Mutational analysis of a minibinder against a KEOPS complex subunit

The target was a KEOPS complex subunit from Methanobacteriaceae.

Target sequence: MKVKTKITFTYSDNKNAQIAYNSLYPDNEGFIESKVENNKLICYIENEKISTVLNTIEDLIQCEKVIEVTSKIV

Starting binder sequence: SPSTITLEASANGKTRVATFPIGPPPPPGEGERERRLKRAIVRAIAILALLASDEDEEEVRELERRLRERAREVGAEDVLEEYEEAKRRR

In silico complex, binder last:
């Protein structure tokens, strides 16, 4: 079974989307591609195991918590 | 901080799309944004479990186990009930 996922994070502006893009590091899975369009960070995830896709989604969402804390300091 | 997260997932010839509200400019209360992020994770498990439901019973059982655990931890039992309702409608 092949799972294809597109997860989009919508920000208030392009600057915040770029900060998020630069802060996200999907580790060496080979199934993840990301880009910024306007105020959106778009991530594409593909894998034959749903559990792997879910783990990646969870990691990306948890990274947003870290980015939010860092942004408030700056 | 994102204001929304949109998830589009495809498997088994099916596609499911959901948008998870996270917040406008900072929500009141310290933990509200974190709670919404955690709820988004629970909803993602449910969506993936529905996509898997017809082909891989072993993986569905595992996803359902994770769904129940996370829903209880986060206090998102409403998401679990939505999942069960959607499963019956298949």
């Amino acid at each position: 079974m092949k799972v294809k996922t597109k997860i989009t994070f919508t920000y208030s502006d392009n600057k915040n989307a770029q900060i998020a893009y630069n802060s996200l590091y999907p580790d060496n899975e080979g199934f993840i591609e990301s880009k910024v369009e306007n105020n959106k960070l778009i991530c594409y995830i593909e894998n034959e195991k749903i559990s792997t896709v879910l783990n990646t989604i969870e990691d990306l969402i948890q990274c947003e918590k870290v980015i939010e804390v860092t942004s408030k300091i700056v | 901080s994102p204001s929304t997260i949109t998830l589009e997932a495809s498997a088994n010839g099916k596609t499911r799309v959901a948008t998870f509200p996270i917040g406008p400019p900072p929500p009141p209360g310290e933990g509200e944004r974190e709670r919404r992020l955690k709820r988004a994770i629970v909803r993602a498990i449910a969506i993936l479990a529905l996509l898997a439901s017809d082909e891989d019973e072993e993986e569905v059982r595992e996803l359902e186990r994770r769904l129940r655990e996370r829903a209880r931890e986060v206090g998102a039992e409403d998401v679990l009930e939505e999942y069960e309702e959607a499963k019956r409608r298949r």

All structures and outcomes below came from computational prediction, and none was measured.

Step 1. The binder mutations S1V/I5F/I41V gave a large predicted loss against the starting design. Originally, Ser1 hydrogen-bonded to target Glu68, Ile5 in the first strand lay against target Ile7 and Phe9, and Ile41 in the first helix met target Glu58 and Ile61. The mutant could not be placed reliably, so its contacts offered no explanation.

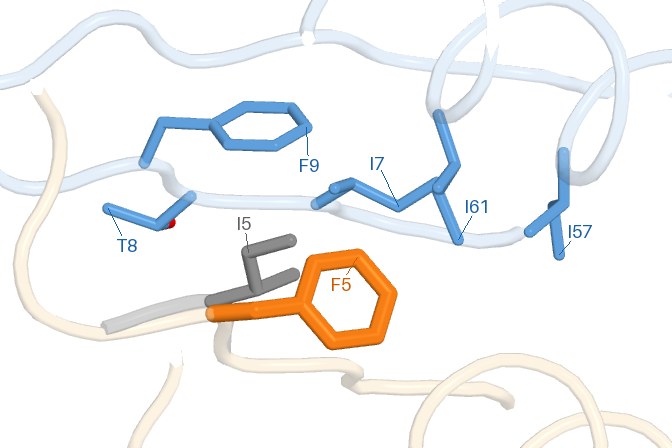
Binder mutation I5F, with the old side chain gray, the new one orange, and target residues including Ile7, Phe9 and Ile61 blue. In every panel, a dashed line is a polar contact in that particular model; the description keeps to bonds found in a majority of the models.

Step 2. R66Y, in the second helix, left predicted binding about the same and was not kept. Tyrosine preserved the contact with target Leu54, gave up the hydrogen bond to target Asn55, and replaced the salt bridge to target Glu58 with a hydrogen bond. Arginine therefore seemed dispensable here.

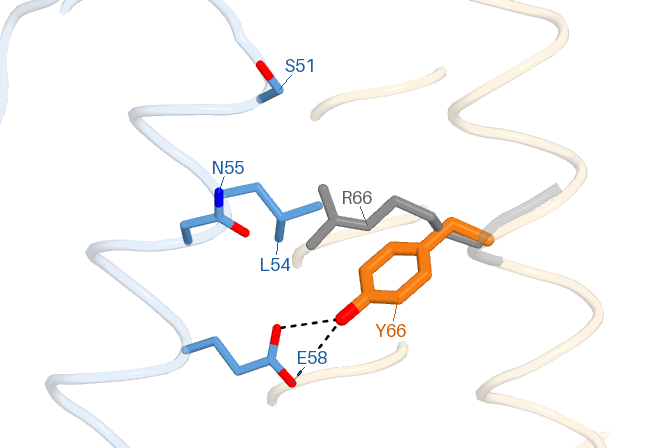
R66Y beside target Leu54, Asn55 and Glu58.

Step 3. E55Q, at the end of the first helix, was neutral by the score, and the starting design remained the current lead. Glutamine rested against target Met1, which glutamate had only grazed, but the closer contact brought no evident benefit.

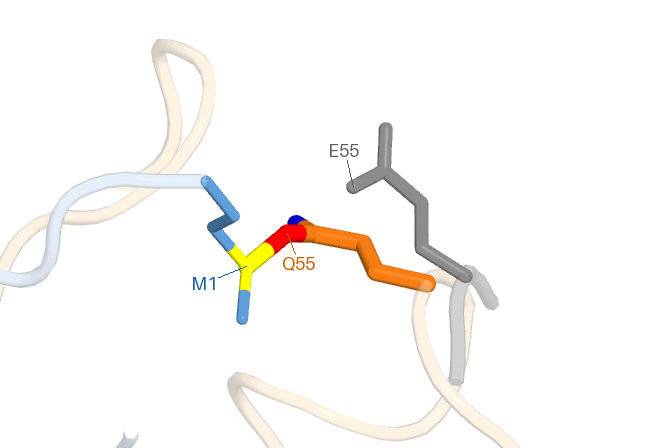
E55Q beside target Met1.

Step 4. I45R/E55F was predicted to boost binding and became the current lead. In the first helix, Arg45 retained isoleucine's contact with target Leu54 and added a salt bridge to target Glu58, as its long stem and charged tip allow. Binder Phe55 settled against target Met1 and Ile50, while binder Arg66 lost its contacts with target Leu54 and Asn55. Either mutation, or both, could have supplied the gain.

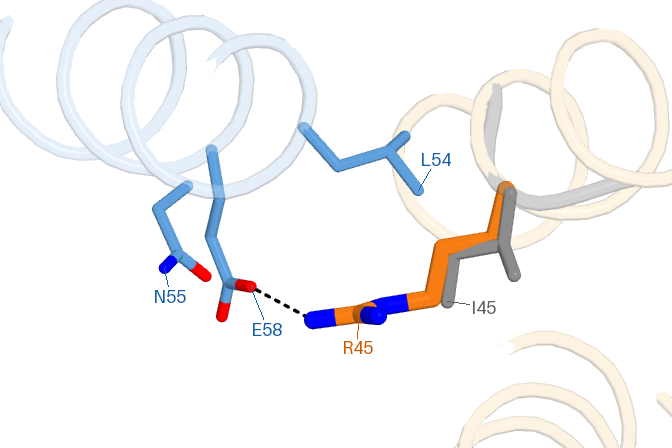
I45R with target Leu54, Asn55 and Glu58.

Step 5. The I5M/I41V variant was expected to be a weaker binder than the current lead. Met5 reached the same target residues as isoleucine, namely Ile7, Phe9 and Ile61. The smaller Val41 no longer touched target Gln62, and binder Leu37 lost target Ile61. Looser helix packing was a possible cause, although the mutations were not separated.

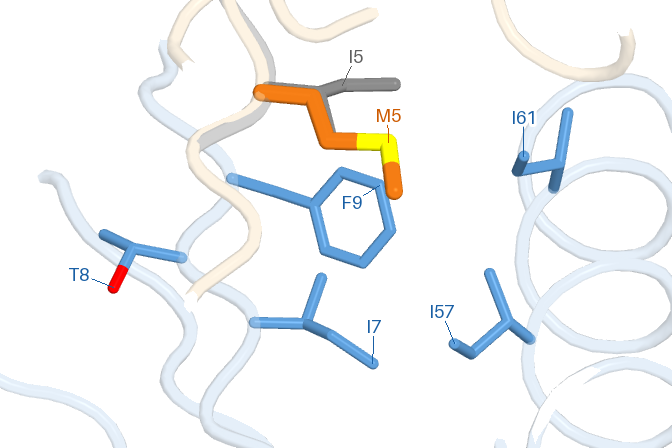
I5M near target Ile7, Phe9 and Ile61.

Step 6. P2V/I5L/F55L was inferior by the score and was discarded. Val2, in the N-terminal loop, added a contact with target Glu64, Leu5 kept isoleucine's partners, and Leu55 held target Met1 but lost target Ile50. The decline could not be assigned to any one change.

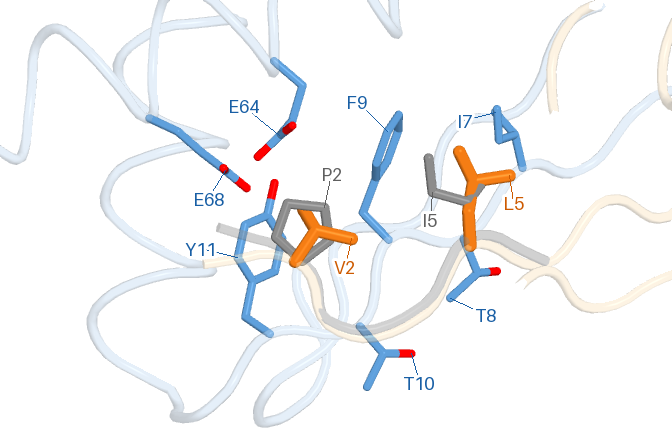
I5L and P2V with target Ile7, Phe9, Tyr11 and Glu64.

Step 7. A predicted loss followed E59D/R70N, both in the second helix. Binder Glu59 had hydrogen-bonded to the backbone of target Ile50, and binder Arg70 had formed a salt bridge with target Glu58. Neither replacement maintained a contact, probably because both were shorter and asparagine also lacked the positive charge.

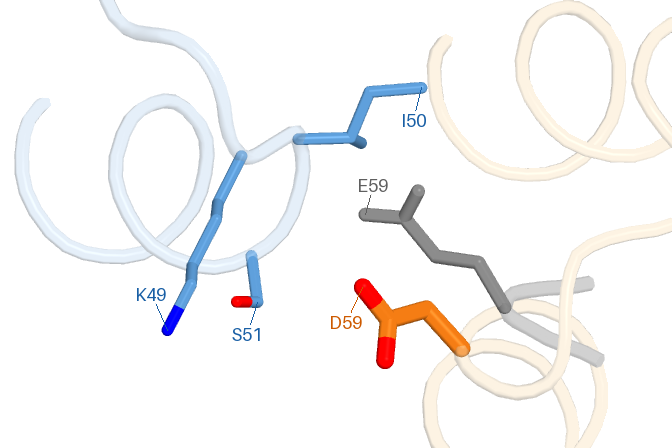
E59D near target Lys49, Ile50 and Ser51.

Step 8. R45H was predicted to diminish binding, so Arg45 stayed. Histidine still lay against target Leu54 but made no salt bridge to target Glu58. Binder Arg66 picked up bonds to target Asn55 and Glu58 without making up the difference, suggesting that a long, positively charged side chain mattered at position 45 itself.

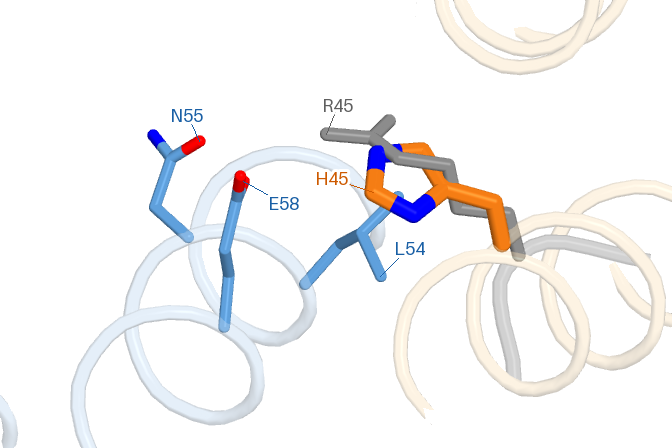
R45H with target Leu54, Asn55 and Glu58.

Step 9. S1Q, at the binder's N-terminus, was inferior by the score. Serine had only brushed target Tyr11 and Glu68, and glutamine made similarly faint contact with target Tyr11 and Glu64. These marginal contacts did not explain the result.

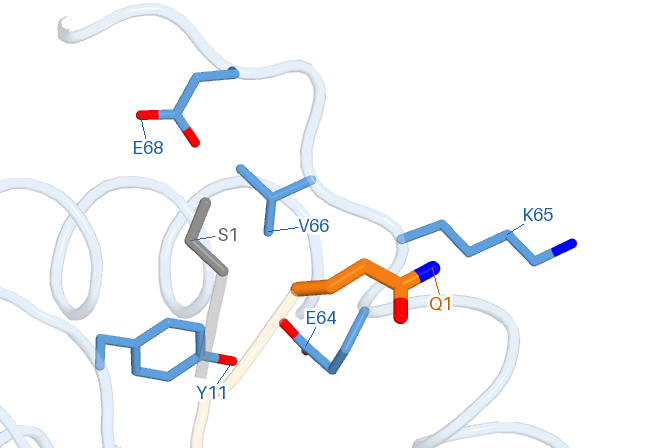
S1Q near target Tyr11, Glu64 and Glu68.

Step 10. A44L, in the first helix, produced a predicted loss. Leucine pressed against target Ile57, which alanine had scarcely reached, but binder Arg33 and Glu34 lost their packing against target Glu68 and Lys65, respectively. The added bulk may have shifted the helix at the expense of its other contacts.

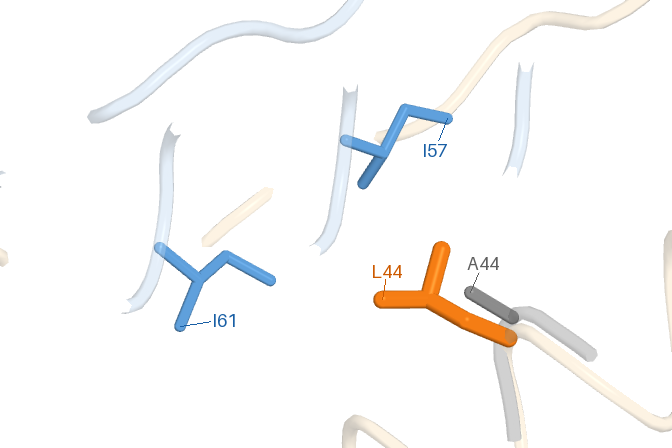
A44L beside target Ile57 and Ile61.

Step 11. With E8Q/G31A/F55V, the design was expected to be a stronger binder, and all three mutations were carried forward. Gln8 preserved the backbone pairing with target Lys6, Ala31 made no lasting target contact, and Val55 gave up target Ile50 and only skimmed target Met1. Elsewhere, binder Glu59 and Leu63 gained contacts with target Ser51, and binder Ala9 replaced Leu7 against target Thr5. Alanine may have steadied the first helix relative to glycine, but no mutation's contribution was isolated.

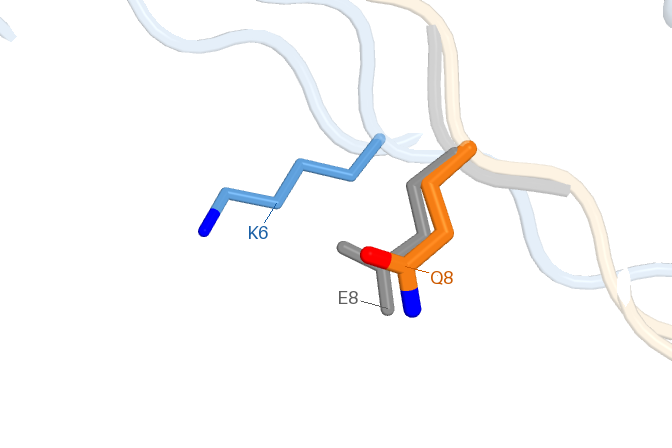
E8Q opposite target Lys6.

Step 12. The strand mutation L7I was predicted to diminish binding relative to the new lead. Isoleucine kept the contact with target Ile57 and added one with target Ile7, so lost contacts did not account for the outcome. Its branching near the backbone may have fitted the site less well.

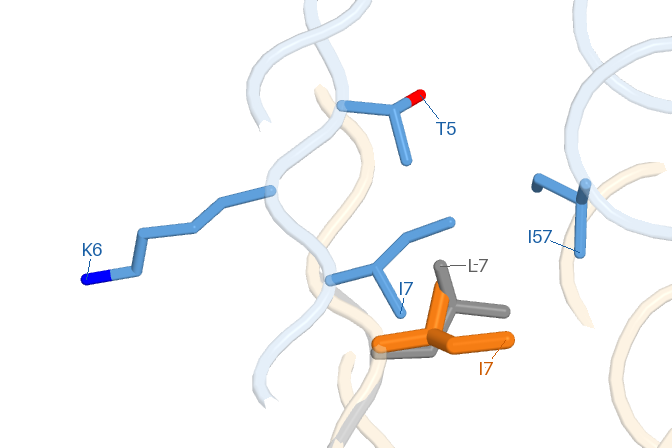
L7I with target Thr5, Ile7 and Ile57.

Step 13. T6Y/A9G/E59F was far inferior by the score, and no dependable binding arrangement emerged. In the current lead, Thr6 paired with the backbone of target Thr8, Ala9 touched target Thr5, and Glu59 hydrogen-bonded to target Ser51 and the Ile50 backbone. Phenylalanine cannot make those side-chain hydrogen bonds and glycine can loosen a strand, but the cause remained unresolved.

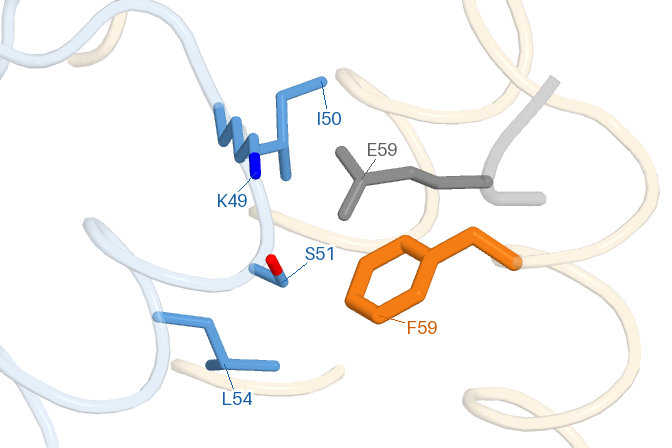
E59F near target Lys49, Ile50 and Ser51.

Step 14. E34Q/E57R resulted in a predicted loss. In the first helix, neutral Gln34 stayed against target Lys65 but forfeited the salt bridge. In the second, Arg57 exchanged a contact with target Met1 for a hydrogen bond to the backbone of target Glu48, and binder Glu59 lost a hydrogen bond to target Ser51. Either site might have been responsible.

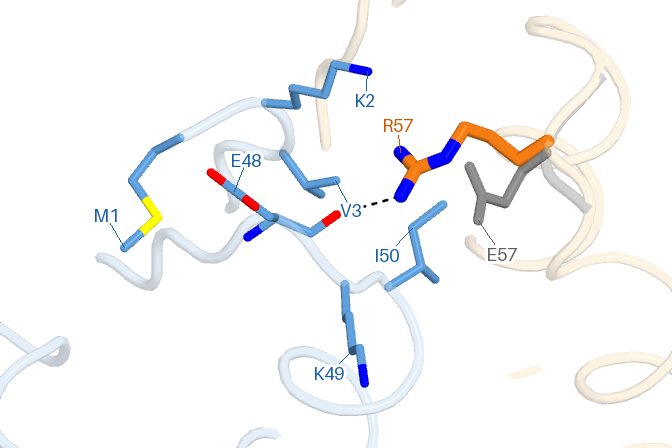
E57R with target Met1, Glu48 and Lys49.

Step 15. P2V alone gave a predicted gain and joined the current lead. Valine kept proline's contacts with target Phe9 and Tyr11, reached target Glu64, and formed a backbone hydrogen bond to target Glu68, plausibly through the amide hydrogen that proline lacks. Binder Ser1 also began pairing with the backbone of target Ser12. The loss in step 6 thus more likely involved I5L or F55L, although the background differed.

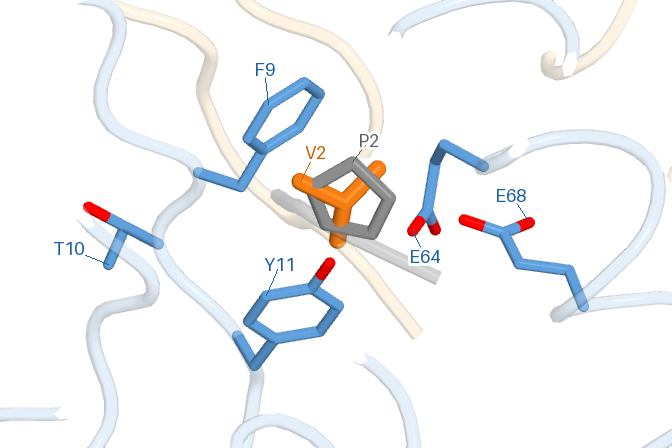
P2V among target Phe9, Tyr11, Glu64 and Glu68.

Step 16. D54L, late in the first helix, yielded what was expected to be a weaker binder. Neither side chain engaged the target consistently, and the loss came even though binder Lys38 no longer sat near the like-charged target Lys65. The contacts left this outcome unexplained.

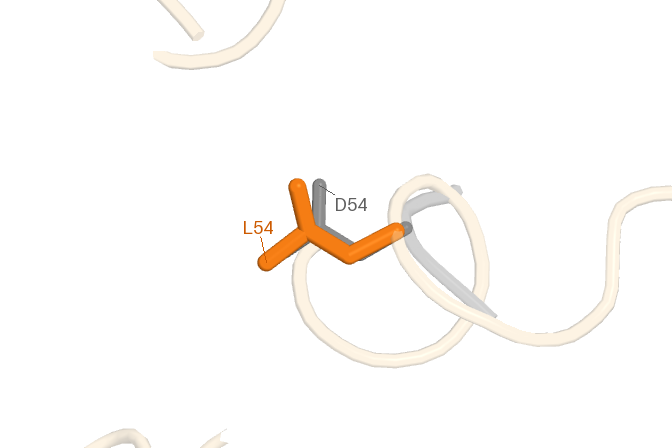
D54L, with no target residue near enough to be drawn.

Step 17. L48E, also in the first helix, was predicted to diminish binding sharply. Leucine had nestled against target Ile50 and Leu54. Glutamate lost the former and hydrogen-bonded to target Thr5 while lying against target Leu54 and Ile57. Placing a charge among these nonpolar side chains probably cost much more than the hydrogen bond returned.

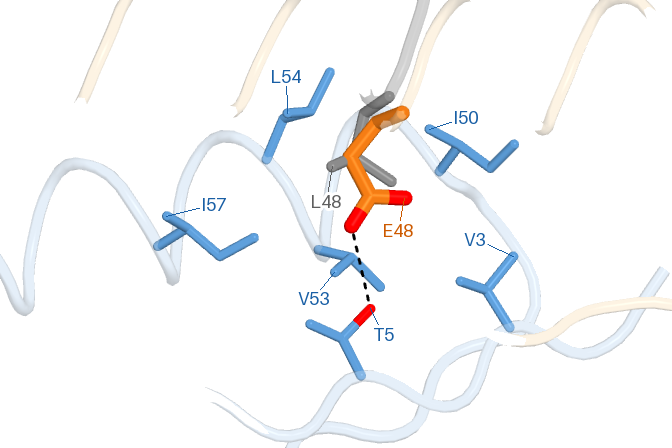
L48E among target Thr5, Ile50, Leu54 and Ile57.

Step 18. T4S/Q8E/L37R brought a large predicted loss. Binder Ser4 and Glu8 maintained backbone pairing with target Thr10 and Lys6, and Arg37 added packing against target Ile61 and salt bridges to target Glu64 and Glu68. However, binder Ala9 lost target Thr5, and binder Ile41 lost target Gln62. The new salt bridges did not ensure a better interface, and no single mutation could be blamed.

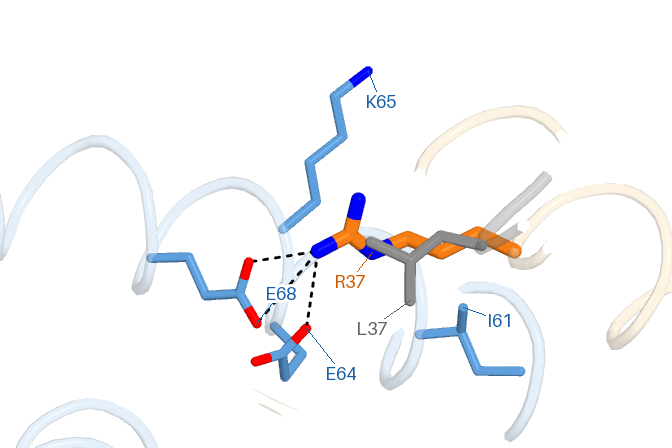
L37R with target Ile61, Glu64, Lys65 and Glu68.

The best design was the lead from step 15, which was far superior to the start by the score and differed from it by P2V/E8Q/G31A/I45R/E55V.

Final binder sequence: SVSTITLQASANGKTRVATFPIGPPPPPGEAERERRLKRAIVRARAILALLASDVDEEEVRELERRLRERAREVGAEDVLEEYEEAKRRR

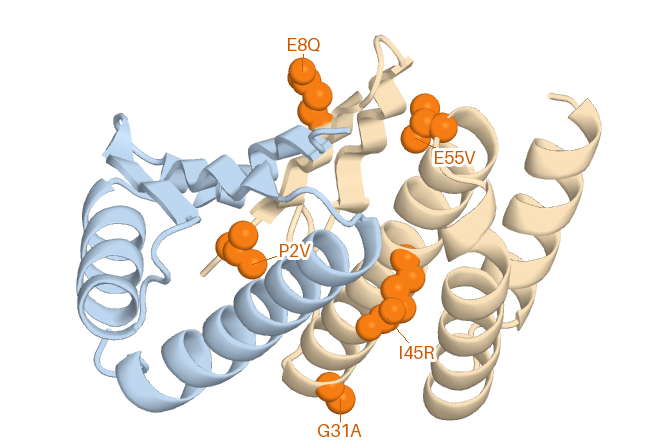
The final complex, with the target pale blue, the binder pale orange, and side chains that differ from the start as orange spheres.

Overall, the predictions favored a binder strand whose positions 4, 6, 8 and 10 paired with the backbone of target Thr10, Thr8, Lys6 and Lys4. Valine was preferred to proline at binder position 2, while nonpolar Ile5 and Leu7 covered target Ile7, Phe9 and Ile57. Against the target helix, the favored binder offered hydrophobic Ile41 and Leu48, a long cationic side chain at position 45 for target Glu58, and a glutamate at 59 within reach of target Ile50 and Ser51. Binder Arg70 also paired with target Glu58, although positions 5, 41, 59 and 70 were changed only in combinations. Binder position 66 tolerated tyrosine, and position 55 did not require an aromatic ring. Among single mutations, the predictions most strongly disfavored a negative charge at binder position 48, and also argued against glutamine at 1, isoleucine at 7, leucine at 44 or 54, and histidine at 45.